# Reshaping a minibinder against a weevil galectin

The binder covered a patch of β-strands and neighboring loops on a galectin from Sitophilus oryzae, a surface that mixed aromatic and aliphatic side chains with polar and charged ones. All structures and effects on binding described here were predicted by computation, not measured.

The target sequence, possibly a single domain of the protein, was: MSHVSSIPGGLRAGLNVIIRGQVPADTDDRFIIDFQTGDETGDEAAQNIAFHSSLYVNSGLIVRNSKIDGSWGTSDDSYILNVKAGQQFLINIFVKSDVYSVAINNETLYEFAHRVPLAQTDHLHVHANCIVDSVIFKYTETVDTRILNTTTEYSYSNA

The starting design, a helical minibinder of 64 residues, was: MTEANKEFAKEFKEASKSFSNEQLKAIIDILLALIRASVKDKDLHQLFITLLEMADDQLEKNKQ

Folding the sequences together gives this model.
């Protein structure tokens, strides 16, 4: 049910992470999206999470934070989640120069300012109460000295 | 968050290491209700979110 993968080409401005899946129809509860250092999913929780989003489906609450060397930073939260239990979701996380911009089902819901260098992050972890159908990483680049818009796409699917 | 709230959160983190998964789930439910009820008191709201994050962390660690 969980998804963990390296971020192809690394985390950088111009990345759009596209996550398709669904929320199970049961009484529990949150699912989690982490941009993290390393691939910890088993024996230890990740100690460095540049971008953490907990999505509490029943209440509609989204909590956003970072974790630095095992310590949570200052949280931000709001009751803006637009996905209910049993529903499918499309999540876009646009990595911009100053913020992550998160849209769910084509509605921009929140931004989260960068707190750590982007290069520190090398994995995406989507876990807890969700079913991940696919993850796509798309990049748009501007080449130095010559502006060239290119899109590179990497995809992961659950079979 | 106030300094007193930060100290309480540190004590809670240590205490939560001894909680069962059932206790952690009950605490999380209570914290979600308290978070909704505290929207107008920023220091208290932040405390409850911090405790929620700690409880969720401990629950995930216990799954290992």
């Amino acid at each position: 049910m969980s998804h963990v993968s390296s971020i192809p080409g690394g985390l950088r401005a111009g990345l759009n992470v596209i996550i398709r899946g669904q929320v199970p129809a049961d009484t529990d509860d949150r699912f989690i999206i982490d941009f993290q250092t390393g691939d910890e999913t088993g024996d230890e929780a990740a100690q460095n999470i540049a971008f953490h989003s907990s999505l509490y489906v029943n209440s509609g609450l989204i909590v956003r934070n970072s974790k630095i060397d095992g310590s949570w930073g200052t949280s931000d939260d709001s009751y803006i989640l637009n996905v209910k239990a049993g529903q499918q979701f499309l999540i876009n996380i646009f990595v911009k120069s100053d913020v992550y911009s998160v849209a769910i089902n084509n509605e921009t819901l929140y931004e989260f300012a960068h707190r750590v260098p982007l290069a520190q992050t090398d994995h995406l972890h989507v876990h807890a109460n969700c079913i991940v159908d696919s993850v796509i990483f798309k990049y748009t680049e501007t080449v130095d000295t010559r502006i060239l818009n290119t899109t590179t796409e990497y995809s992961y699917s659950n079979a | 968050m106030t300094e007193a709230n930060k100290e309480f959160a540190k004590e809670f983190k240590e205490a939560s290491k001894s909680f069962s998964n059932e206790q952690l789930k009950a605490i999380i439910d209570i914290l979600l209700a308290l978070i909704r009820a505290s929207v107008k008191d920023k220091d208290l709201h932040q405390l409850f979110i911090t405790l929620l994050e700690m409880a969720d962390d401990q629950l995930e660690k216990n799954k290992q």

Each trial made one substitution in the current lead, the best design up to that point, and was compared with it. The starting design was the first lead.

## 1. R36Y

We begin on the binder's second helix, where Arg36 lay against the target's Tyr79 and hydrogen-bonded to it through the backbone. With tyrosine in its place, predicted affinity fell sharply. The variant had no reliable docked position, perhaps because a rigid ring could not follow the surface as flexible arginine had.

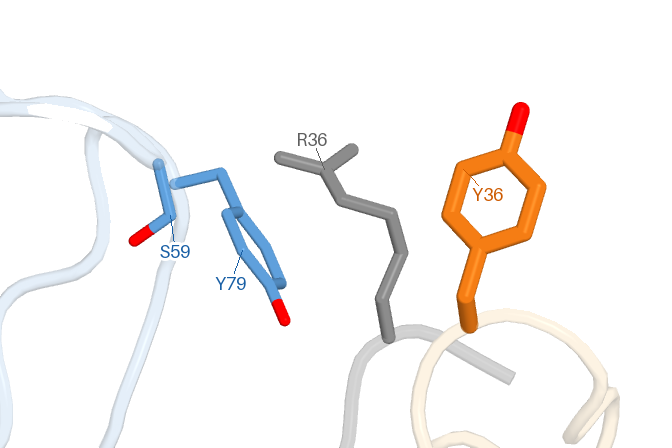
R36Y laid onto the earlier design's pose near target Ser59 and Tyr79, with the old side chain gray, the new one orange and target residues blue. These views use one predicted model apiece and draw its polar contacts as dashes; a bond that most other predictions lack is treated as absent in the text.

## 2. E53V

On the third helix, the binder's Glu53 made a hydrogen bond to the target's Asn65. Changing it to valine left predicted affinity about the same, and the lead stood. Valine gave up that bond and rested on the target's Trp72, while binder Asp56 gained a backbone hydrogen bond to target Arg30. The gains and the loss may have canceled.

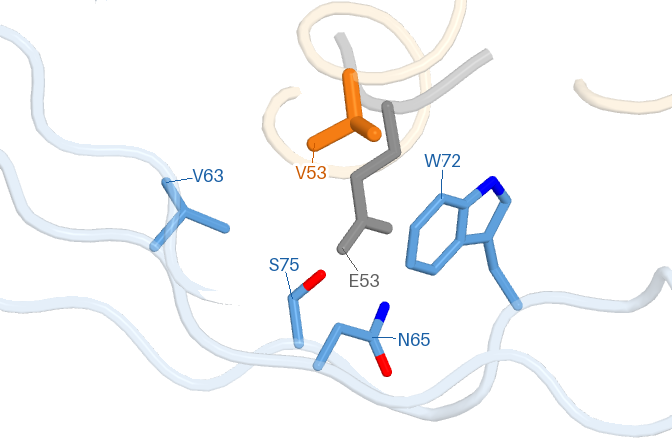
E53V with target Val63, Asn65, Trp72 and Ser75.

## 3. I49Y

One turn earlier, binder Ile49 nestled against the target's Val63, Ser75 and Asp77. The tyrosine variant was predicted to bind far more weakly. It could not be placed on the target with confidence, which suggested that the space had no room for a large ring.

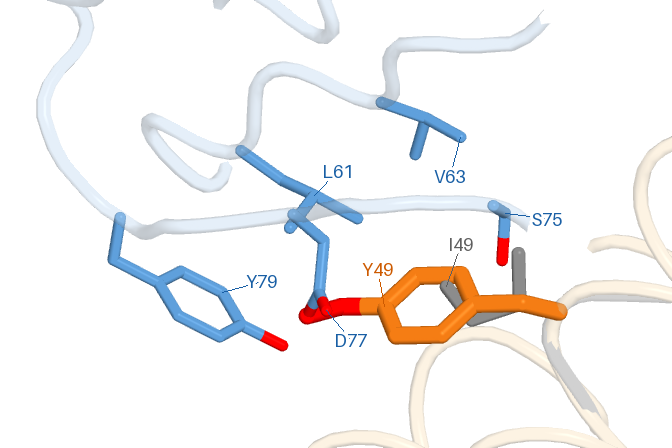
I49Y with target Leu61, Val63, Ser75, Asp77 and Tyr79.

## 4. I35R

Binder Ile35, on the second helix, only grazed the target's Leu61, Asp77 and Tyr79. Substituting arginine was computed to be strongly unfavorable. No dependable complex emerged. Despite the nearby aspartate, a long, charged side chain probably fitted poorly in this partly hydrophobic spot.

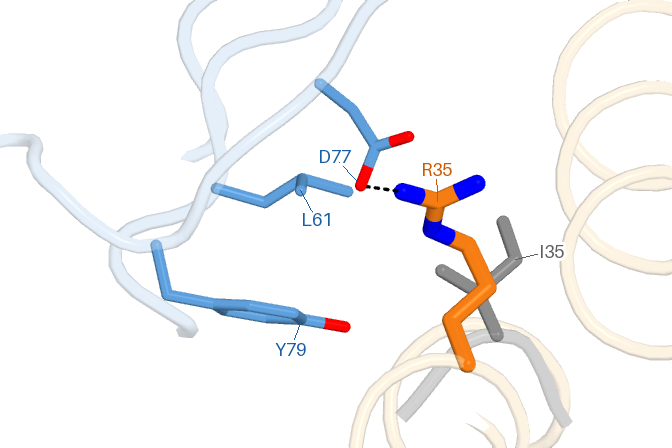
I35R with target Leu61, Asp77 and Tyr79.

## 5. E53R

Arginine now replaced binder Glu53, the hydrogen-bond partner of target Asn65. Predicted affinity rose sharply, and this variant became the current lead. Arg53 lay against the target's Trp72, and binder Gln46 gained a hydrogen bond to the backbone of target Ser75. Since valine had also reached Trp72, contact alone did not explain the gain. Arginine's positive charge may have added a cation–π attraction to the ring.

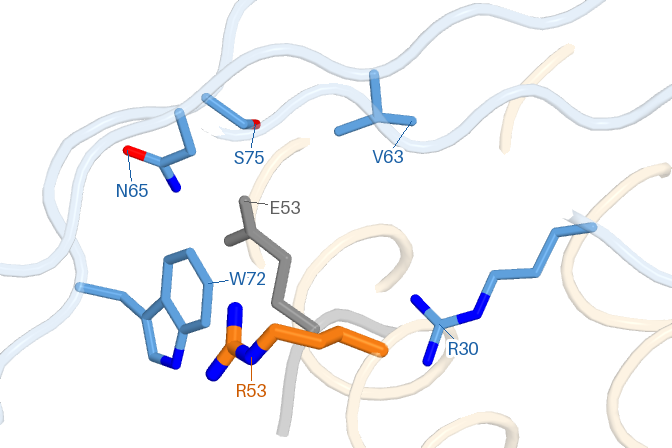
E53R with target Arg30, Val63, Asn65, Trp72 and Ser75.

## 6. I49M

In the new lead, binder Ile49 still sat on the target's Val63, Ser75 and Asp77. Methionine at this position underperformed in silico. It touched the same residues, but binder His45 lost its packing against target Asp77, and binder Gln46 lost a hydrogen bond to target Ser75. Compact, branched isoleucine seemed to seat this end of the helix better than either longer side chain.

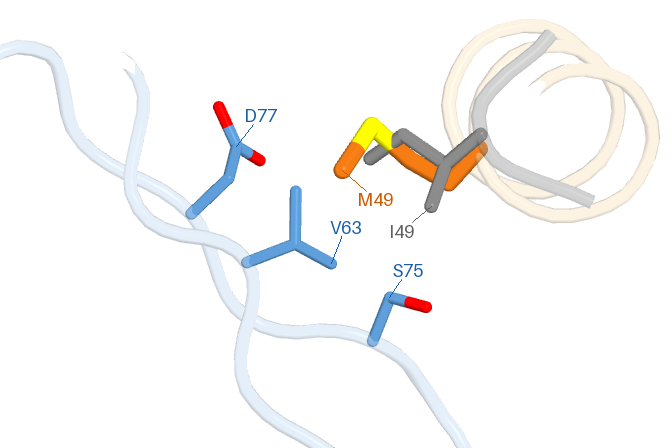
I49M with target Val63, Ser75 and Asp77.

## 7. Q46H

Binder Gln46 hydrogen-bonded to both the side chain and the backbone of the target's Ser75. When it became histidine, predicted affinity fell. His46 merely brushed the serine. Histidine can form hydrogen bonds too, but its ring probably could not present them where glutamine's amide had.

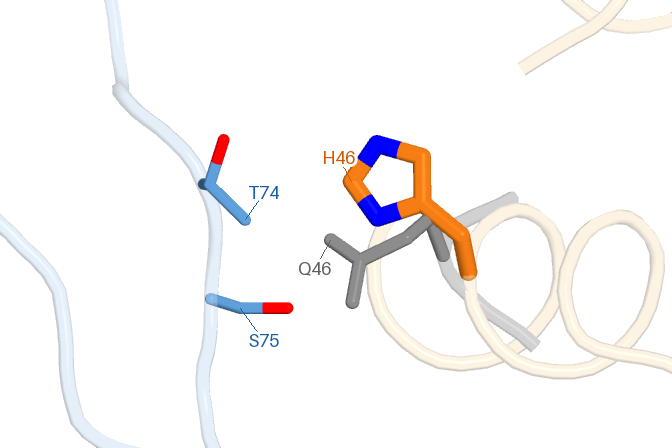
Q46H with target Thr74 and Ser75.

## 8. I35W

Binder Ile35, which in the current lead leaned on the target's Leu61, was exchanged for tryptophan. The substitution was expected to hurt badly, and it left no trustworthy binding arrangement. Arginine and tryptophan differ greatly in chemistry but are both large, so crowding was the likely common cause.

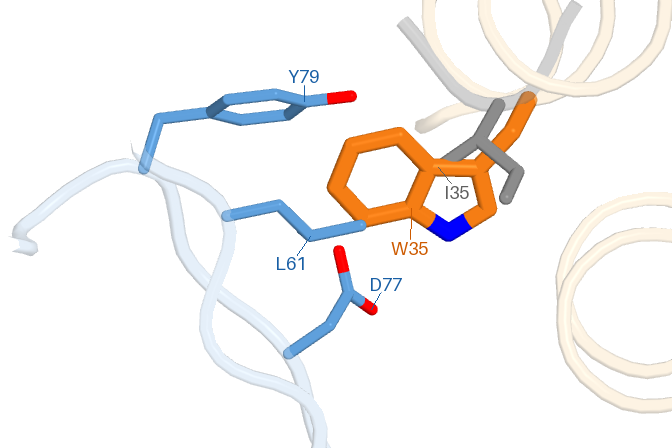
I35W laid onto the earlier design's pose, with target Leu61, Asp77 and Tyr79.

## 9. Q46S

Next, serine took the place of binder Gln46, the residue hydrogen-bonded to target Ser75. This variant was predicted to bind more weakly. Ser46 kept no consistent contact with the target, presumably being too short. Together with the histidine result, this suggested that both reach and hydrogen-bond geometry mattered.

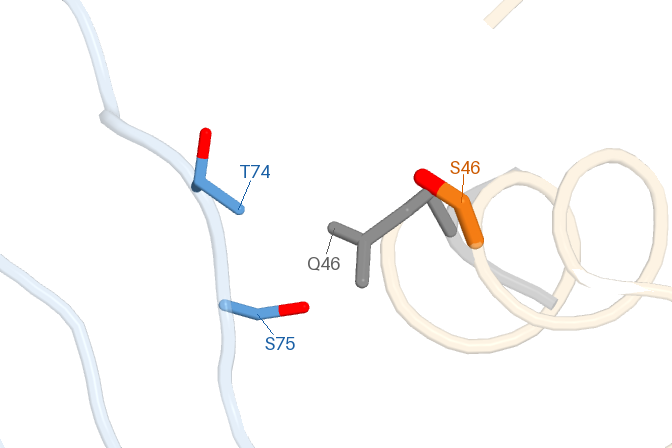
Q46S with target Thr74 and Ser75.

## 10. D56R

Further along the third helix, binder Asp56 pressed against the target's Arg30 and Tyr56 and hydrogen-bonded to the tyrosine. Reversing its charge with arginine made predicted affinity fall steeply. The docking became uncertain, plausibly because the new positive charge was repelled by the target's Arg30.

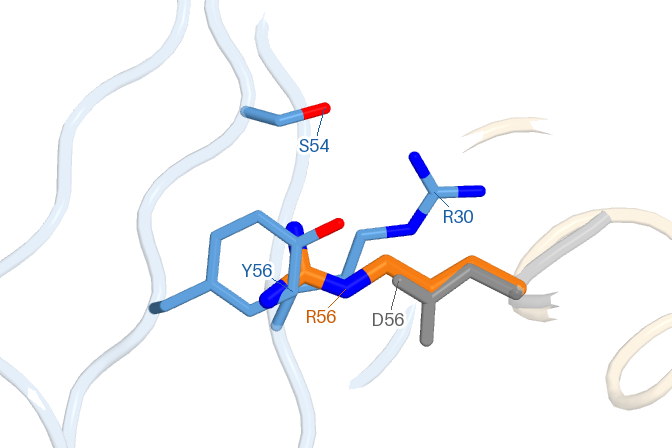
D56R laid onto the earlier design's pose, with target Arg30, Ser54 and Tyr56.

## 11. Q58I

Binder Gln58 had no lasting contact with the target. Isoleucine there was computed to be roughly neutral and was not kept. It made no stable contact either, although binder Ile49 lost its packing on target Val63. The position appeared to contribute little to the interface directly.

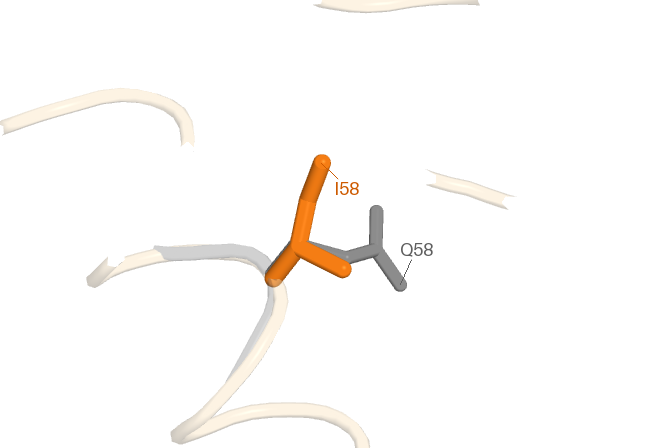
Q58I, with no target residue close enough to be drawn.

## 12. L32S

Back on the second helix, binder Leu32 lay on the target's Tyr56 and Ser59 and made a backbone hydrogen bond to target Tyr79. Shrinking it to serine was computed to be highly unfavorable. The backbone bond survived, but the packing vanished. Binder Arg36 also lost its hydrogen bond to the backbone of target Ser59, and binder Asp56 came near the like-charged target Asp29. Leucine's hydrophobic bulk had probably braced this region.

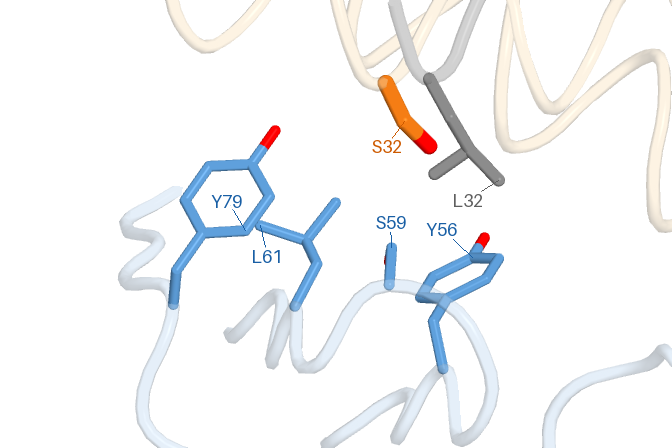
L32S with target Tyr56, Ser59, Leu61 and Tyr79.

## 13. Q58N

Binder Gln58, which had no regular partner on the target, was shortened to asparagine. The variant underperformed by a wide margin in silico and had no convincing placement. Contacts did not explain this. Asparagine is a poor helix former and might have unsettled the third helix, but that remained a guess.

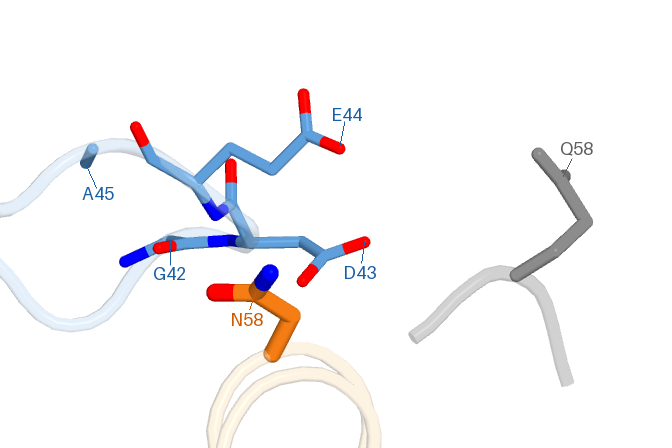
Q58N laid onto the earlier design's pose, with target Gly42, Asp43, Glu44 and Ala45.

## 14. I35T

Threonine was tried in place of binder Ile35, which rested on target Leu61. Predicted affinity was essentially unchanged, so isoleucine stayed. Thr35 only skimmed the target's Leu61 and Tyr79. Staying compact seemed to matter more here than packing closely.

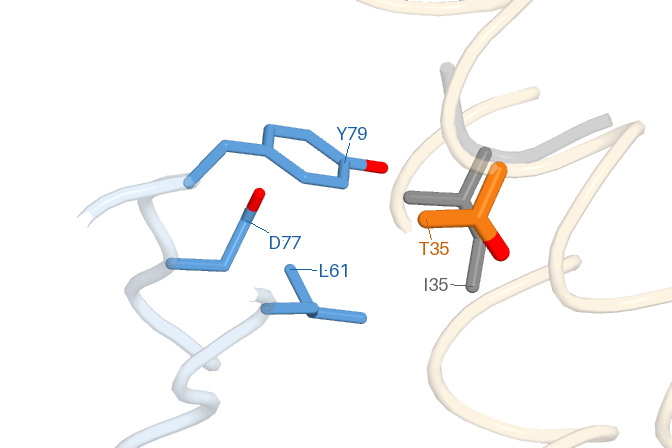
I35T with target Leu61, Asp77 and Tyr79.

## 15. E60N

Binder Glu60 formed a salt bridge with the target's Arg30. Replacing it with asparagine was expected to hurt. Asn60 made only glancing contact with target Arg30, Ile32 and Ala128. Binder Arg36 also lost its bond to the backbone of target Ser59, and binder Ile49 slipped off target Val63. The shorter, neutral side chain had likely removed a useful electrostatic anchor.

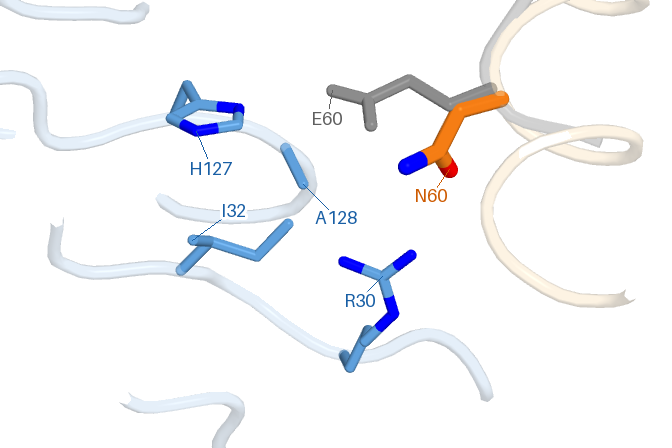
E60N with target Arg30, Ile32, His127 and Ala128.

## 16. D56E

Binder Asp56, lying against target Arg30 and hydrogen-bonded to target Tyr56, was lengthened to glutamate. The predicted effect was about neutral, and the lead did not change. Glu56 kept those contacts and formed a salt bridge with Arg30, but it also approached the target's negative Asp29.

Elsewhere, binder Arg53 gained bonds to target Asp43 and His52 while nearing the positive Arg30. The binder lost its salt bridges from Lys13 to target Glu44 and from Asp57 to target Arg30, along with Gln46's bond to the target's Ser75 backbone. The interactions seemed to have been reshuffled without net benefit.

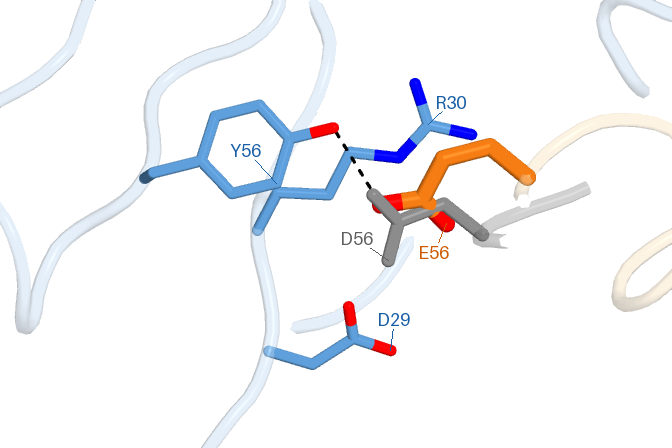
D56E with target Asp29, Arg30 and Tyr56.

## 17. D56S

Serine was then substituted for binder Asp56, at the same contact with target Arg30 and Tyr56. This variant was predicted to bind more tightly and became the current lead, retaining Arg53. Ser56 preserved the packing and the hydrogen bond to the tyrosine, while binder Leu32 shifted from target Tyr56 to target Leu61. With the target's oppositely charged Asp29 and Arg30 both nearby, a neutral side chain may have avoided repulsion from either.

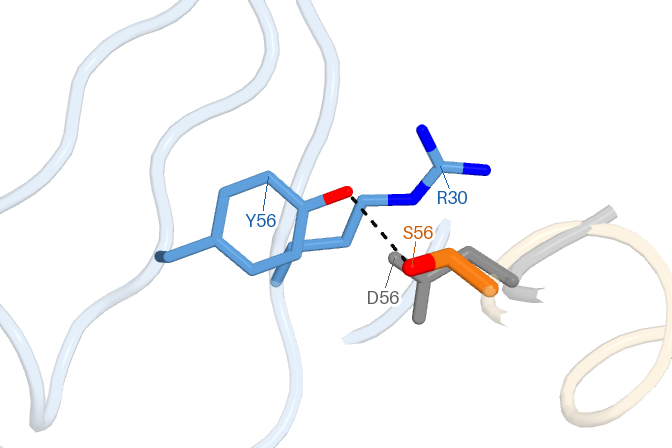
D56S with target Arg30 and Tyr56.

## 18. S56F

The binder's new Ser56, which touched target Arg30 and hydrogen-bonded to target Tyr56, was changed to phenylalanine. The two designs performed about equally in silico, and serine was retained. The ring spread over target Asp29, Arg30 and Tyr56 without the hydrogen bond, and binder Gln46 reached target Thr74. However, binder Leu32 lost its contacts with target Leu61 and Tyr79, and binder Ile35 also left Tyr79. Neutrality appeared to matter more than size at this position.

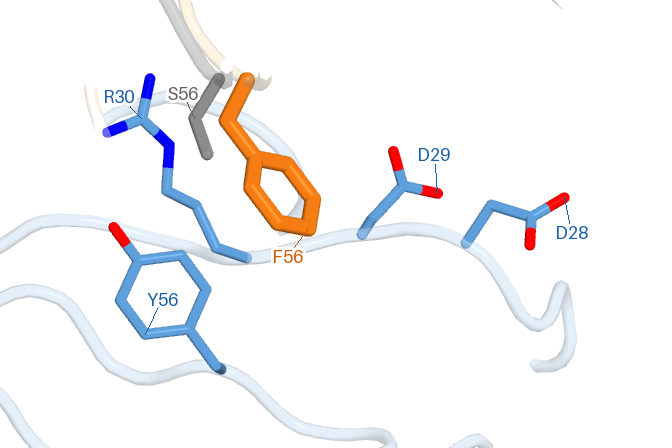
S56F with target Asp28, Asp29, Arg30 and Tyr56.

## 19. K63E

Near the binder's C-terminus, Lys63 formed a salt bridge with the target's Asp29. With glutamate there, predicted affinity fell drastically, and the substitution was discarded. No well-defined complex was found, most likely because an attraction to Asp29 had become a repulsion.

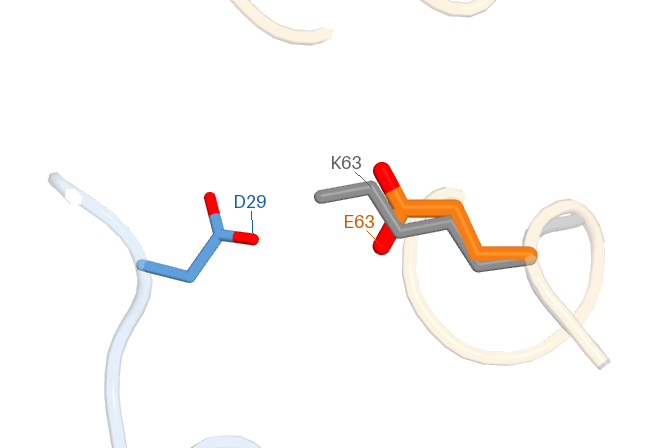
K63E laid onto the earlier design's pose, with target Asp29.

## The best design

The best design came from trial 17 and carried E53R and D56S. It far outperformed the starting design in silico, with a confidently modelled interface.

Its sequence was: MTEANKEFAKEFKEASKSFSNEQLKAIIDILLALIRASVKDKDLHQLFITLLRMASDQLEKNKQ

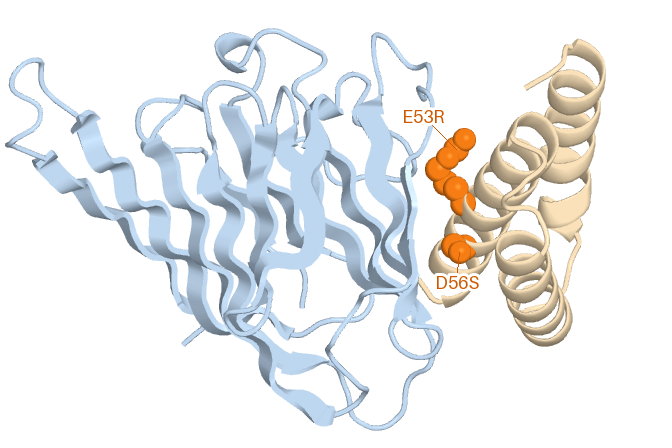
The final complex, with the target pale blue, the binder pale orange and the side chains that differ from the start as orange spheres.

## What this target wanted from a binder

The predictions favored a hydrophobic center with closely fitted side chains. On the binder, that meant leucine at 32 against target Ser59 and Leu61, branched isoleucine at 49 over target Val63, and a compact residue at 35. Serine at 32, longer residues at 49 and bulky ones at 35 were all computed to be unfavorable.

Around that center, the predictions favored arginine at binder position 36 along target Tyr79, arginine at 53 against target Trp72, and glutamine at 46 reaching target Ser75. Binder His45 and Leu52 contacted target Asp77 and Tyr56, respectively, but were never varied.

Toward the binder's C-terminus, the predictions favored matching the target's charges, with glutamate at 60 for Arg30 and lysine at 63 for Asp29. Binder position 56, close to both, did best uncharged, whether as serine or phenylalanine. The substitutions to avoid in this stretch, as computed, were arginine at 56, glutamate at 63, and asparagine at 60 or even at the non-contacting position 58.